# Side-chain changes in a nanobody against the chloroplast ATP synthase epsilon chain

Target, the chloroplast ATP synthase epsilon chain: MSIHISIIAPDRTVWDANAEEVILPSSTGQLGILKGHAPLLTALDIGVMRVRVDRDWTPIVLLGGFAEIENDELTILVNGAEEASQIDRDQAQRDLEEMTVKFNEATTNKERIEATQNLRKARARLQAVSA

Starting nanobody, numbered sequentially along the chain: EVQLQASGGGLVQAGGSLRLSCAASGSFSGKLLWAWYRQSPGKERELVAKSYGTWTKEADSVKGRFTISNDAAKNTVDLQMNSLKPEDTAVYYCNAVILGYGGSGLYANDVWGQGTQVTVSS

A model of the two together, with the target as the first chain:
Amino acid sequence: MSIHISIIAPDRTVWDANAEEVILPSSTGQLGILKGHAPLLTALDIGVMRVRVDRDWTPIVLLGGFAEIENDELTILVNGAEEASQIDRDQAQRDLEEMTVKFNEATTNKERIEATQNLRKARARLQAVSA
Amino acid sequence: EVQLQASGGGLVQAGGSLRLSCAASGSFSGKLLWAWYRQSPGKERELVAKSYGTWTKEADSVKGRFTISNDAAKNTVDLQMNSLKPEDTAVYYCNAVILGYGGSGLYANDVWGQGTQVTVSS
């Protein structure tokens, strides 16, 4: 009972594995993928993807992109990805505090857009390392 | 708004080669998910190839004969078609998927070029 997953950044394949279940940060909310899922193309938000093999869940931070599922092949095309094992929890907490300050200080439309995306990234990174 | 302009089609003898090109114009950010599709008379439109950054995937029916490539600096995608067969005769369409922001937040925006005719004579 498996789905084949490929996570692809513009310059490399980031992650390639088989899994039993995937939860994606779809633009419309969390999206669960199991074997037999109908064909779908969806936008992915900045957030945490979770991949289950047996009873083990692996969190992976995604920096936005697309997901396509067809014939139990899940292709995830992203701007960037970071596996939770690569994230230092204390640094993620400090980054979140810093990005929260920058978000609160933003005054122009450009600053607000950038600060919002950076804040979402910081939250996702901390979420990925916080059980 | 993003627009796609395809070119390069035409008539070629079996065994010959053609190169299709598609250019994106307009305002967008990030990398495009490129694709080429084709539609033969009386058949449904089918995927020929996809490209994202350095990643590519060609349909089994054209693998080894067709090569998709993109140029991020020019925002173009090409389809090099070698060893052409009469069965490759079709209207070819380029397609791009981009991320967009709208009133409901982030969404995937699917954009199509006009078709270009490829005819392979025996």

All structures and shifts in binding described here are computed predictions, not measurements.

## Round 1: Leu33Asn + Tyr101His

The binder's Leu33, in CDR1, rests against target Leu77, and its Tyr101, in CDR3, hydrogen-bonds to target Gln117. The variant's predicted grip on the target loosens sharply, so the starting design remains the running best.

No reliable pose emerges. A polar asparagine probably suits Leu77 poorly, though the shorter histidine may share the blame.

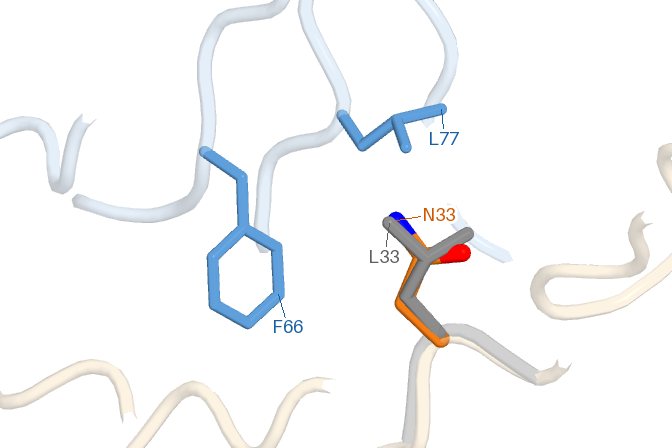
Leu33Asn overlaid on the earlier pose, with the old side chain in gray, the new one in orange, and target Phe66 and Leu77 in blue. The close-ups each come from a single predicted structure, whose polar contacts are dashed; the text counts only contacts that most of the models share.

## Round 2: Trp55Phe + Val97Ile

Trp55 in CDR2 covers target Ile8, Thr75 and Leu77, while Val97 in CDR3 meets target Leu41 and Phe66. Taken together, the changes appear to disfavor predicted binding strongly, and both are dropped.

The variant cannot be placed with confidence. Both side chains stay hydrophobic, which suggests a problem of shape: phenylalanine covers less surface than tryptophan, and isoleucine may fit awkwardly.

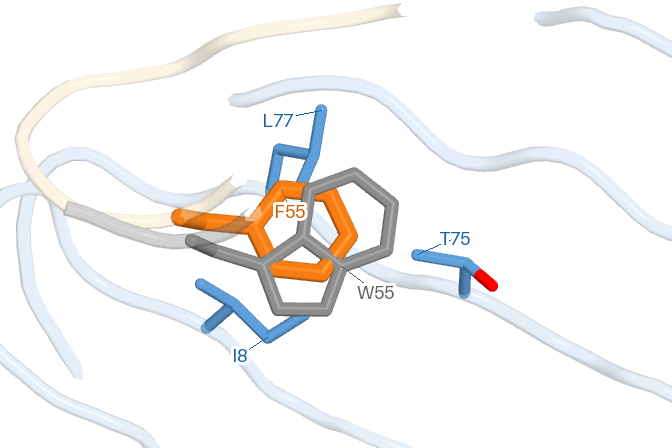
Trp55Phe beside target Ile8, Thr75 and Leu77.

## Round 3: Gly53Val + Thr54Ser

In CDR2, Gly53 grazes target Pro10, and Thr54 hydrogen-bonds to that proline's backbone. The computed binding outlook is strongly negative, and the starting design stays.

The modelled pose is uncertain. A branched valine may crowd the turn beside Pro10, but its effect cannot be separated from the serine's.

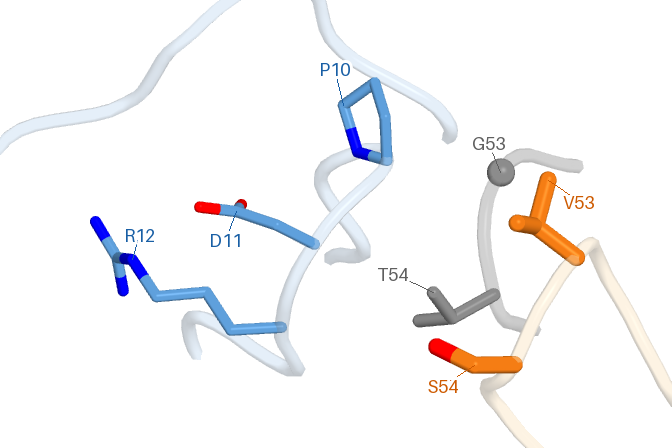
Gly53Val + Thr54Ser near target Pro10, Asp11 and Arg12.

## Round 4: Lys50Ala

Lys50 in CDR2 forms a salt bridge with target Glu68. The modelled grip of the Lys50Ala variant loosens, and lysine is retained.

No dependable pose is found. Alanine has neither the charge nor the reach to pair with Glu68, so loss of the salt bridge is the likely cost.

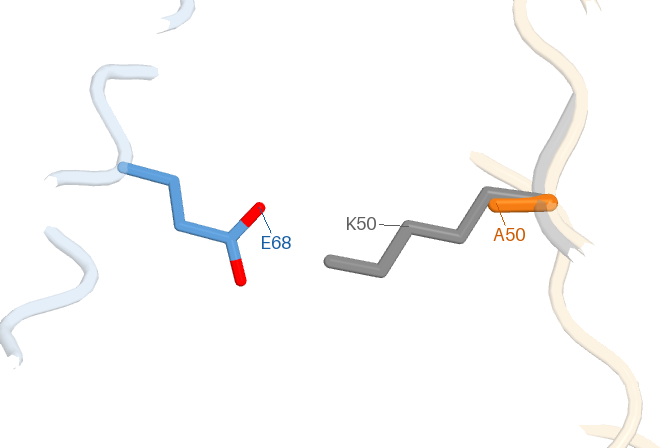
Lys50Ala overlaid on the earlier pose, opposite target Glu68.

## Round 5: Tyr52Arg

Tyr52 in CDR2 lies against target Ala9, Pro10 and Leu77 and hydrogen-bonds to the backbone of Val78. Taken on its own, Tyr52Arg appears to disfavor binding in the prediction and is discarded.

Where the variant sits is unclear. A flexible, charged arginine is probably a poor substitute for a ring that covers nonpolar surface while also supplying a hydrogen bond.

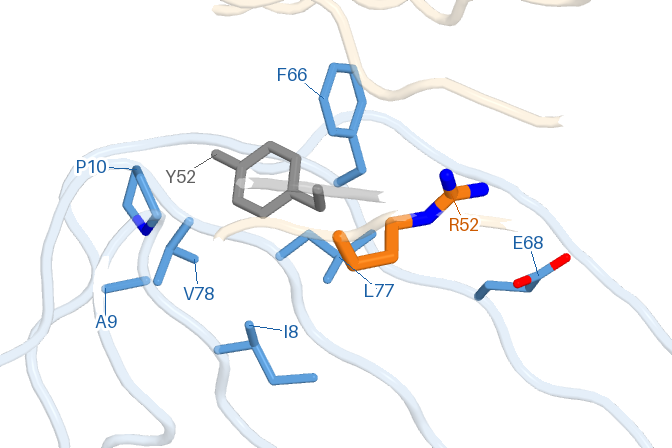
Tyr52Arg overlaid on the earlier pose, among target residues including Ala9, Pro10, Leu77 and Val78.

## Round 6: Gly53Arg + Tyr107Asn

Gly53 brushes target Pro10, and Tyr107 in CDR3 makes only light contact with target Ala43. The predicted outlook for binding is strongly negative, so neither change is kept.

There is no trustworthy pose to inspect. This second setback involving position 53 hints that bulk is unwelcome there, although Tyr107 could also matter as a support for CDR3.

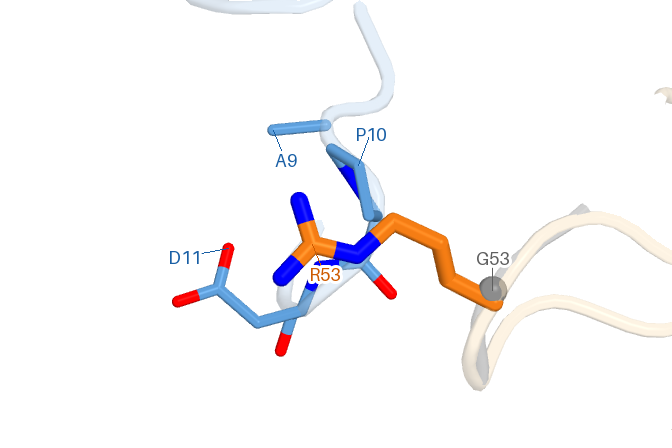
Gly53Arg overlaid on the earlier pose, near target Ala9, Pro10 and Asp11.

## Round 7: Lys50Leu + Tyr52Ser

Lys50 pairs with target Glu68, while Tyr52 contacts target Ala9, Pro10, Leu77 and Val78. The variant's grip is predicted to loosen greatly, leaving the running best unchanged.

The binder finds no convincing position. Leucine cannot form the salt bridge and serine cannot fill the ring's space, so two useful interactions probably disappear at once.

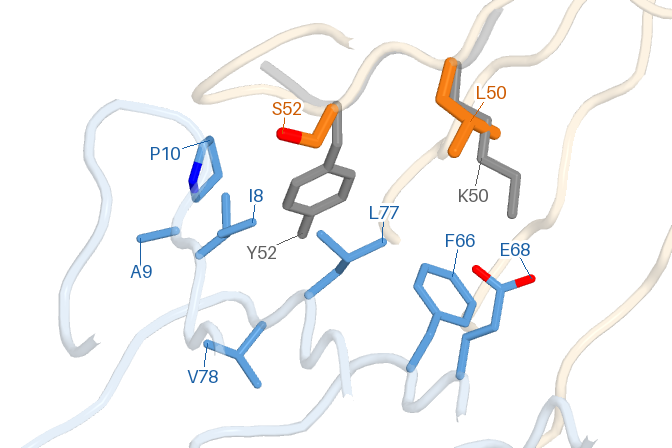
Lys50Leu + Tyr52Ser overlaid on the earlier pose, with target residues including Pro10, Glu68, Leu77 and Val78.

## Round 8: Thr54Ile + Leu106Tyr

Thr54 hydrogen-bonds to the backbone of target Pro10. Leu106 in CDR3 touches target Leu44 and Asp45, and its backbone hydrogen-bonds to target Ser27. As a pair, the changes appear to favor predicted binding, and the variant becomes the running best.

Ile54 keeps the backbone-to-backbone bond with Pro10 and adds contact with target Asp11. Tyr106 lies against target Asp45, Ile46 and Gly64 and hydrogen-bonds to Gln117, while the binder's Tyr101 gains contact with target Ile113. The larger ring and its hydroxyl plausibly help by spanning the target's loops and helix, but either change could account for the gain.

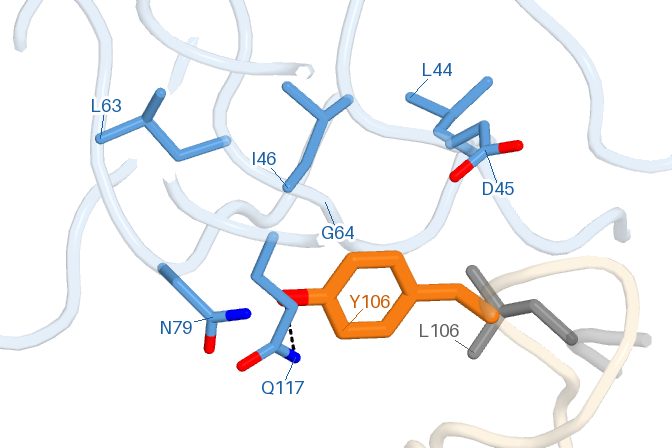
Leu106Tyr among target residues including Asp45, Ile46, Gly64 and Gln117.

## Round 9: Leu99Pro

Leu99 in CDR3 sits over target Gly65 and Phe66. The modelled binding outlook is negative relative to the new running best, so leucine stays.

Pro99 keeps Phe66 but misses Gly65. The binder's Ala108 gains contact with target Ala43, while Tyr106 loses its bond to target Gln117. Proline's short reach and constrained backbone probably both reduce coverage and shift the loop.

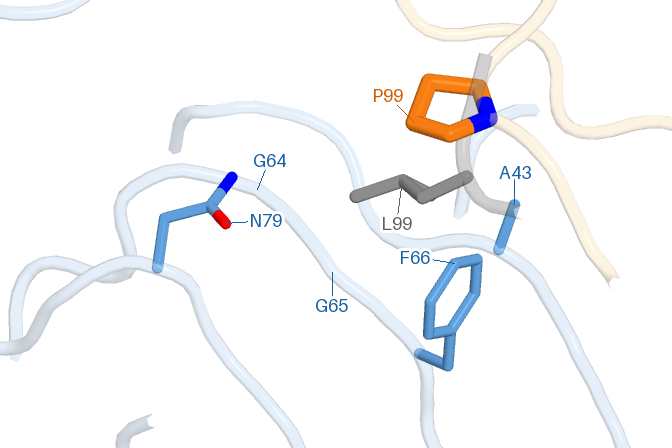
Leu99Pro with target residues including Ala43, Gly65 and Phe66.

## Round 10: Ile54Ala + Tyr106Asn

Ile54 contacts target Pro10 and Asp11, and Tyr106 reaches target Asp45, Ile46, Gly64 and Gln117. The computed grip of this variant loosens, and both changes are set aside.

Ala54 preserves the backbone bond to Pro10 but loses Asp11, and Asn106 makes no lasting contact with the target. The smaller side chains seem unable to reach the surfaces their predecessors cover.

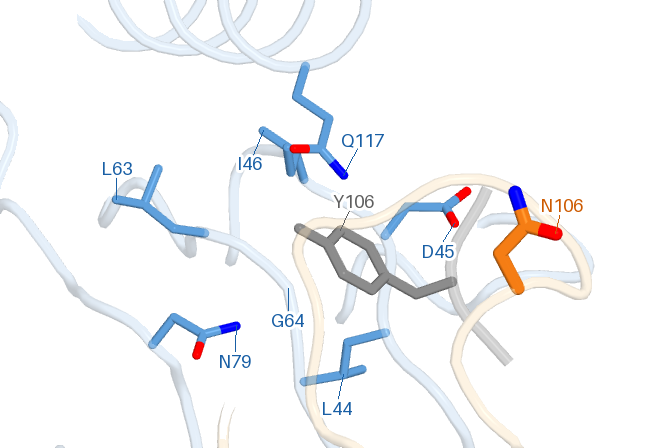
Tyr106Asn among target residues including Asp45, Ile46, Gly64 and Gln117.

## Round 11: Gly53Lys

Gly53 still only skims target Pro10. On its own, Gly53Lys appears to disfavor predicted binding strongly and is not adopted.

No reliable pose results. Here the effect belongs to position 53 alone, suggesting that the turn has too little room for a long, charged side chain.

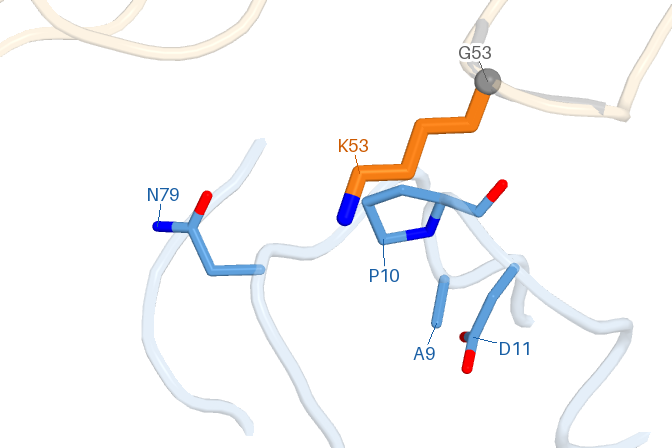
Gly53Lys overlaid on the earlier pose, near target Ala9, Pro10, Asp11 and Asn79.

## Round 12: Lys57Arg + Tyr101Leu

Lys57 in CDR2 has no persistent target contact, while Tyr101 leans on Ile113 and Gln117 in a target helix. The predicted binding outlook is positive, and both changes join the running best.

Arg57 hydrogen-bonds to target Thr75, and Leu101 stays against Gln117. Arginine's longer reach may provide the benefit, or leucine may fit the helix more comfortably; this round cannot distinguish the two.

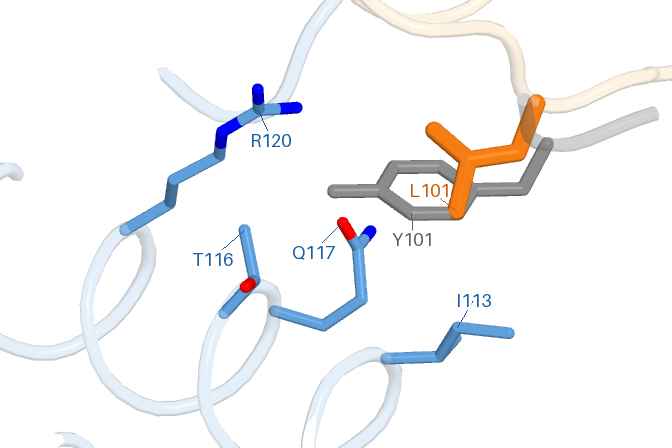
Tyr101Leu beside target Ile113, Thr116, Gln117 and Arg120.

## Round 13: Leu101Pro

Leu101 rests on target Gln117. The predicted grip of the Leu101Pro variant loosens drastically, so leucine is carried forward.

The complex cannot be modelled with confidence. Proline restricts the backbone and removes its amide hydrogen, which may distort CDR3 where it meets the helix.

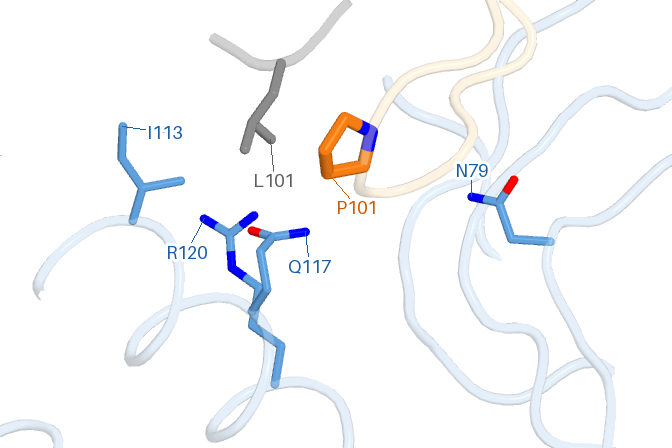
Leu101Pro overlaid on the earlier pose, near target Asn79, Ile113, Gln117 and Arg120.

## Round 14: Val97Trp

Val97 touches Leu41 and Phe66 on the target's strands. Taken alone, Val97Trp appears to favor binding in the model and enters the running best.

Trp97 meets the same two residues, and the binder's Ala108 gains contact with target Ala43. The broad, flat indole probably covers this hydrophobic patch more fully. Isoleucine in round 2 offers no such face, though that result may instead reflect Trp55Phe.

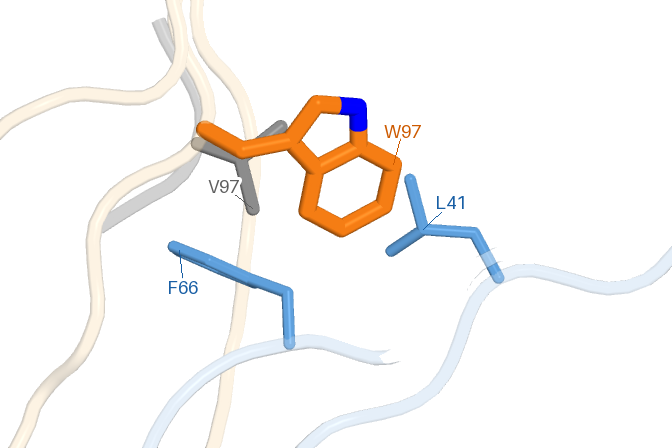
Val97Trp against target Leu41 and Phe66.

## Round 15: Gly53Ile + Leu101Arg + Tyr106Ile

In the running best, Gly53 grazes target Pro10, and Leu101 now touches target Ile113 as well as Gln117. Tyr106 lies on target Asp45, Ile46 and Gly64, with a backbone hydrogen bond to Asp45. The computed outlook for binding is strongly negative, and all three changes are dropped.

The binder adopts a different pose. Ile53 meets target Leu41 and Glu68, Arg101 forms a salt bridge with target Glu73, and Ile106 touches target Ser6. These contacts probably signal that the original fit is disrupted, though no single change can be blamed.

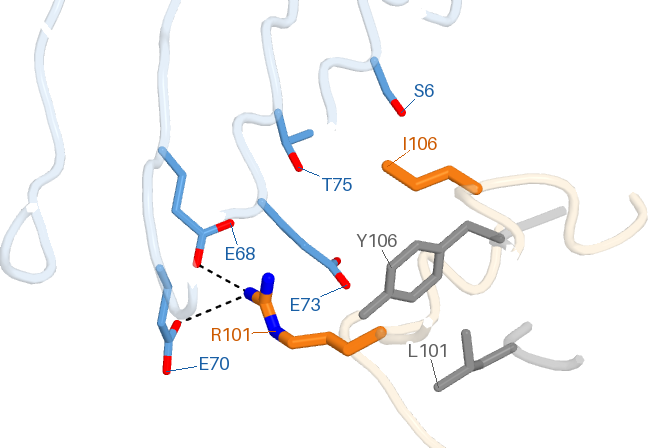
Leu101Arg + Tyr106Ile, with the old binder overlaid on the new pose, near target Ser6, Glu68, Glu70, Glu73 and Thr75.

## Round 16: Lys31Tyr + Gly53Ala + Gly102Asp

Lys31 in CDR1 rests on target Pro10, which Gly53 only brushes, and Gly102 in CDR3 skims target Ile113. The variant's predicted grip tightens, making it the running best.

Tyr31 and Ala53 both sit against Pro10, while Asp102 has no stable target contact. The binder's Tyr52 loses its Pro10 contact, and Ile54 loses its backbone bond to that residue. Aromatic rings often stack well on proline, and a methyl group may fit where larger side chains do not, but the individual contributions are unresolved.

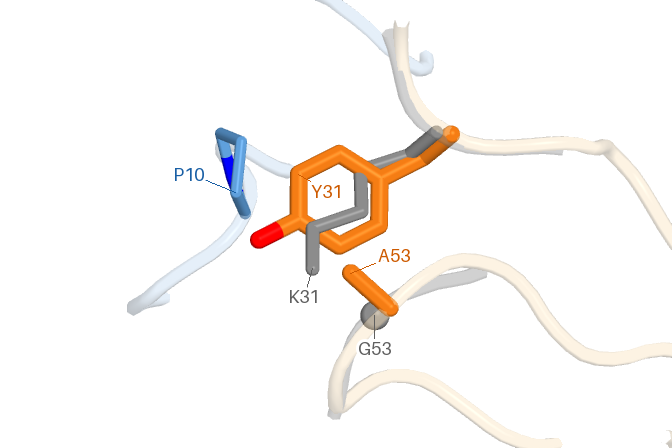
Lys31Tyr + Gly53Ala around target Pro10.

## The final design and what the target wants

The round 16 variant is the best overall, with a confidently modelled interface and far better predicted binding than the start. It carries Lys31Tyr + Gly53Ala + Thr54Ile + Lys57Arg + Val97Trp + Tyr101Leu + Gly102Asp + Leu106Tyr.

Final sequence: EVQLQASGGGLVQAGGSLRLSCAASGSFSGYLLWAWYRQSPGKERELVAKSYAIWTREADSVKGRFTISNDAAKNTVDLQMNSLKPEDTAVYYCNAWILGLDGSGYYANDVWGQGTQVTVSS

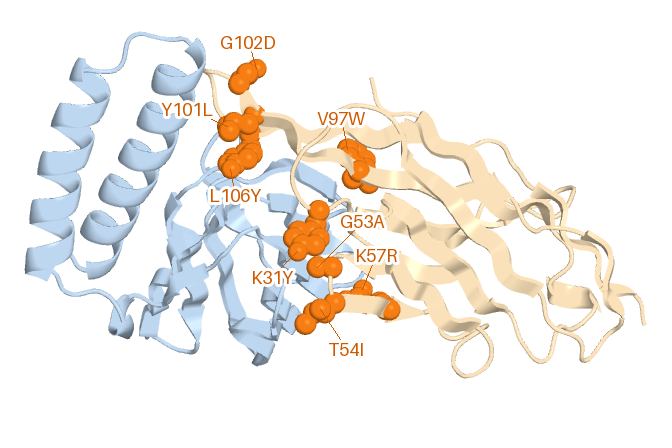
The final complex, with the target in pale blue, the binder in pale orange, and side chains that differ from the start as orange spheres.

The predictions favor broad hydrophobic coverage of the target's strands. The binder's Leu33, Tyr52 and Trp55 gather around target Leu77, while its Trp97, Leu99 and Ala108 surround target Phe66. Large aromatics suit positions 52, 55 and 97. Two polar anchors persist from start to finish: the salt bridge from Lys50 to target Glu68, and the hydrogen bond from Tyr52 to the backbone of target Val78.

At the edges, the models favor Tyr31, a small Ala53 and Ile54 around target Pro10, Leu101 against target Ile113 and Gln117, and Tyr106 across target Asp45, Ile46 and Gly64. These residues arrive in combinations, so each preference is less certain. The same holds for Arg57 and Asp102, which make no steady contact in the final model.

The predictions argue against anything larger than alanine at binder position 53, proline at 99 or 101, and removing the charge at 50 or the ring at 52. More tentatively, they also argue against a polar residue at 33 and smaller side chains at 54, 55 or 106.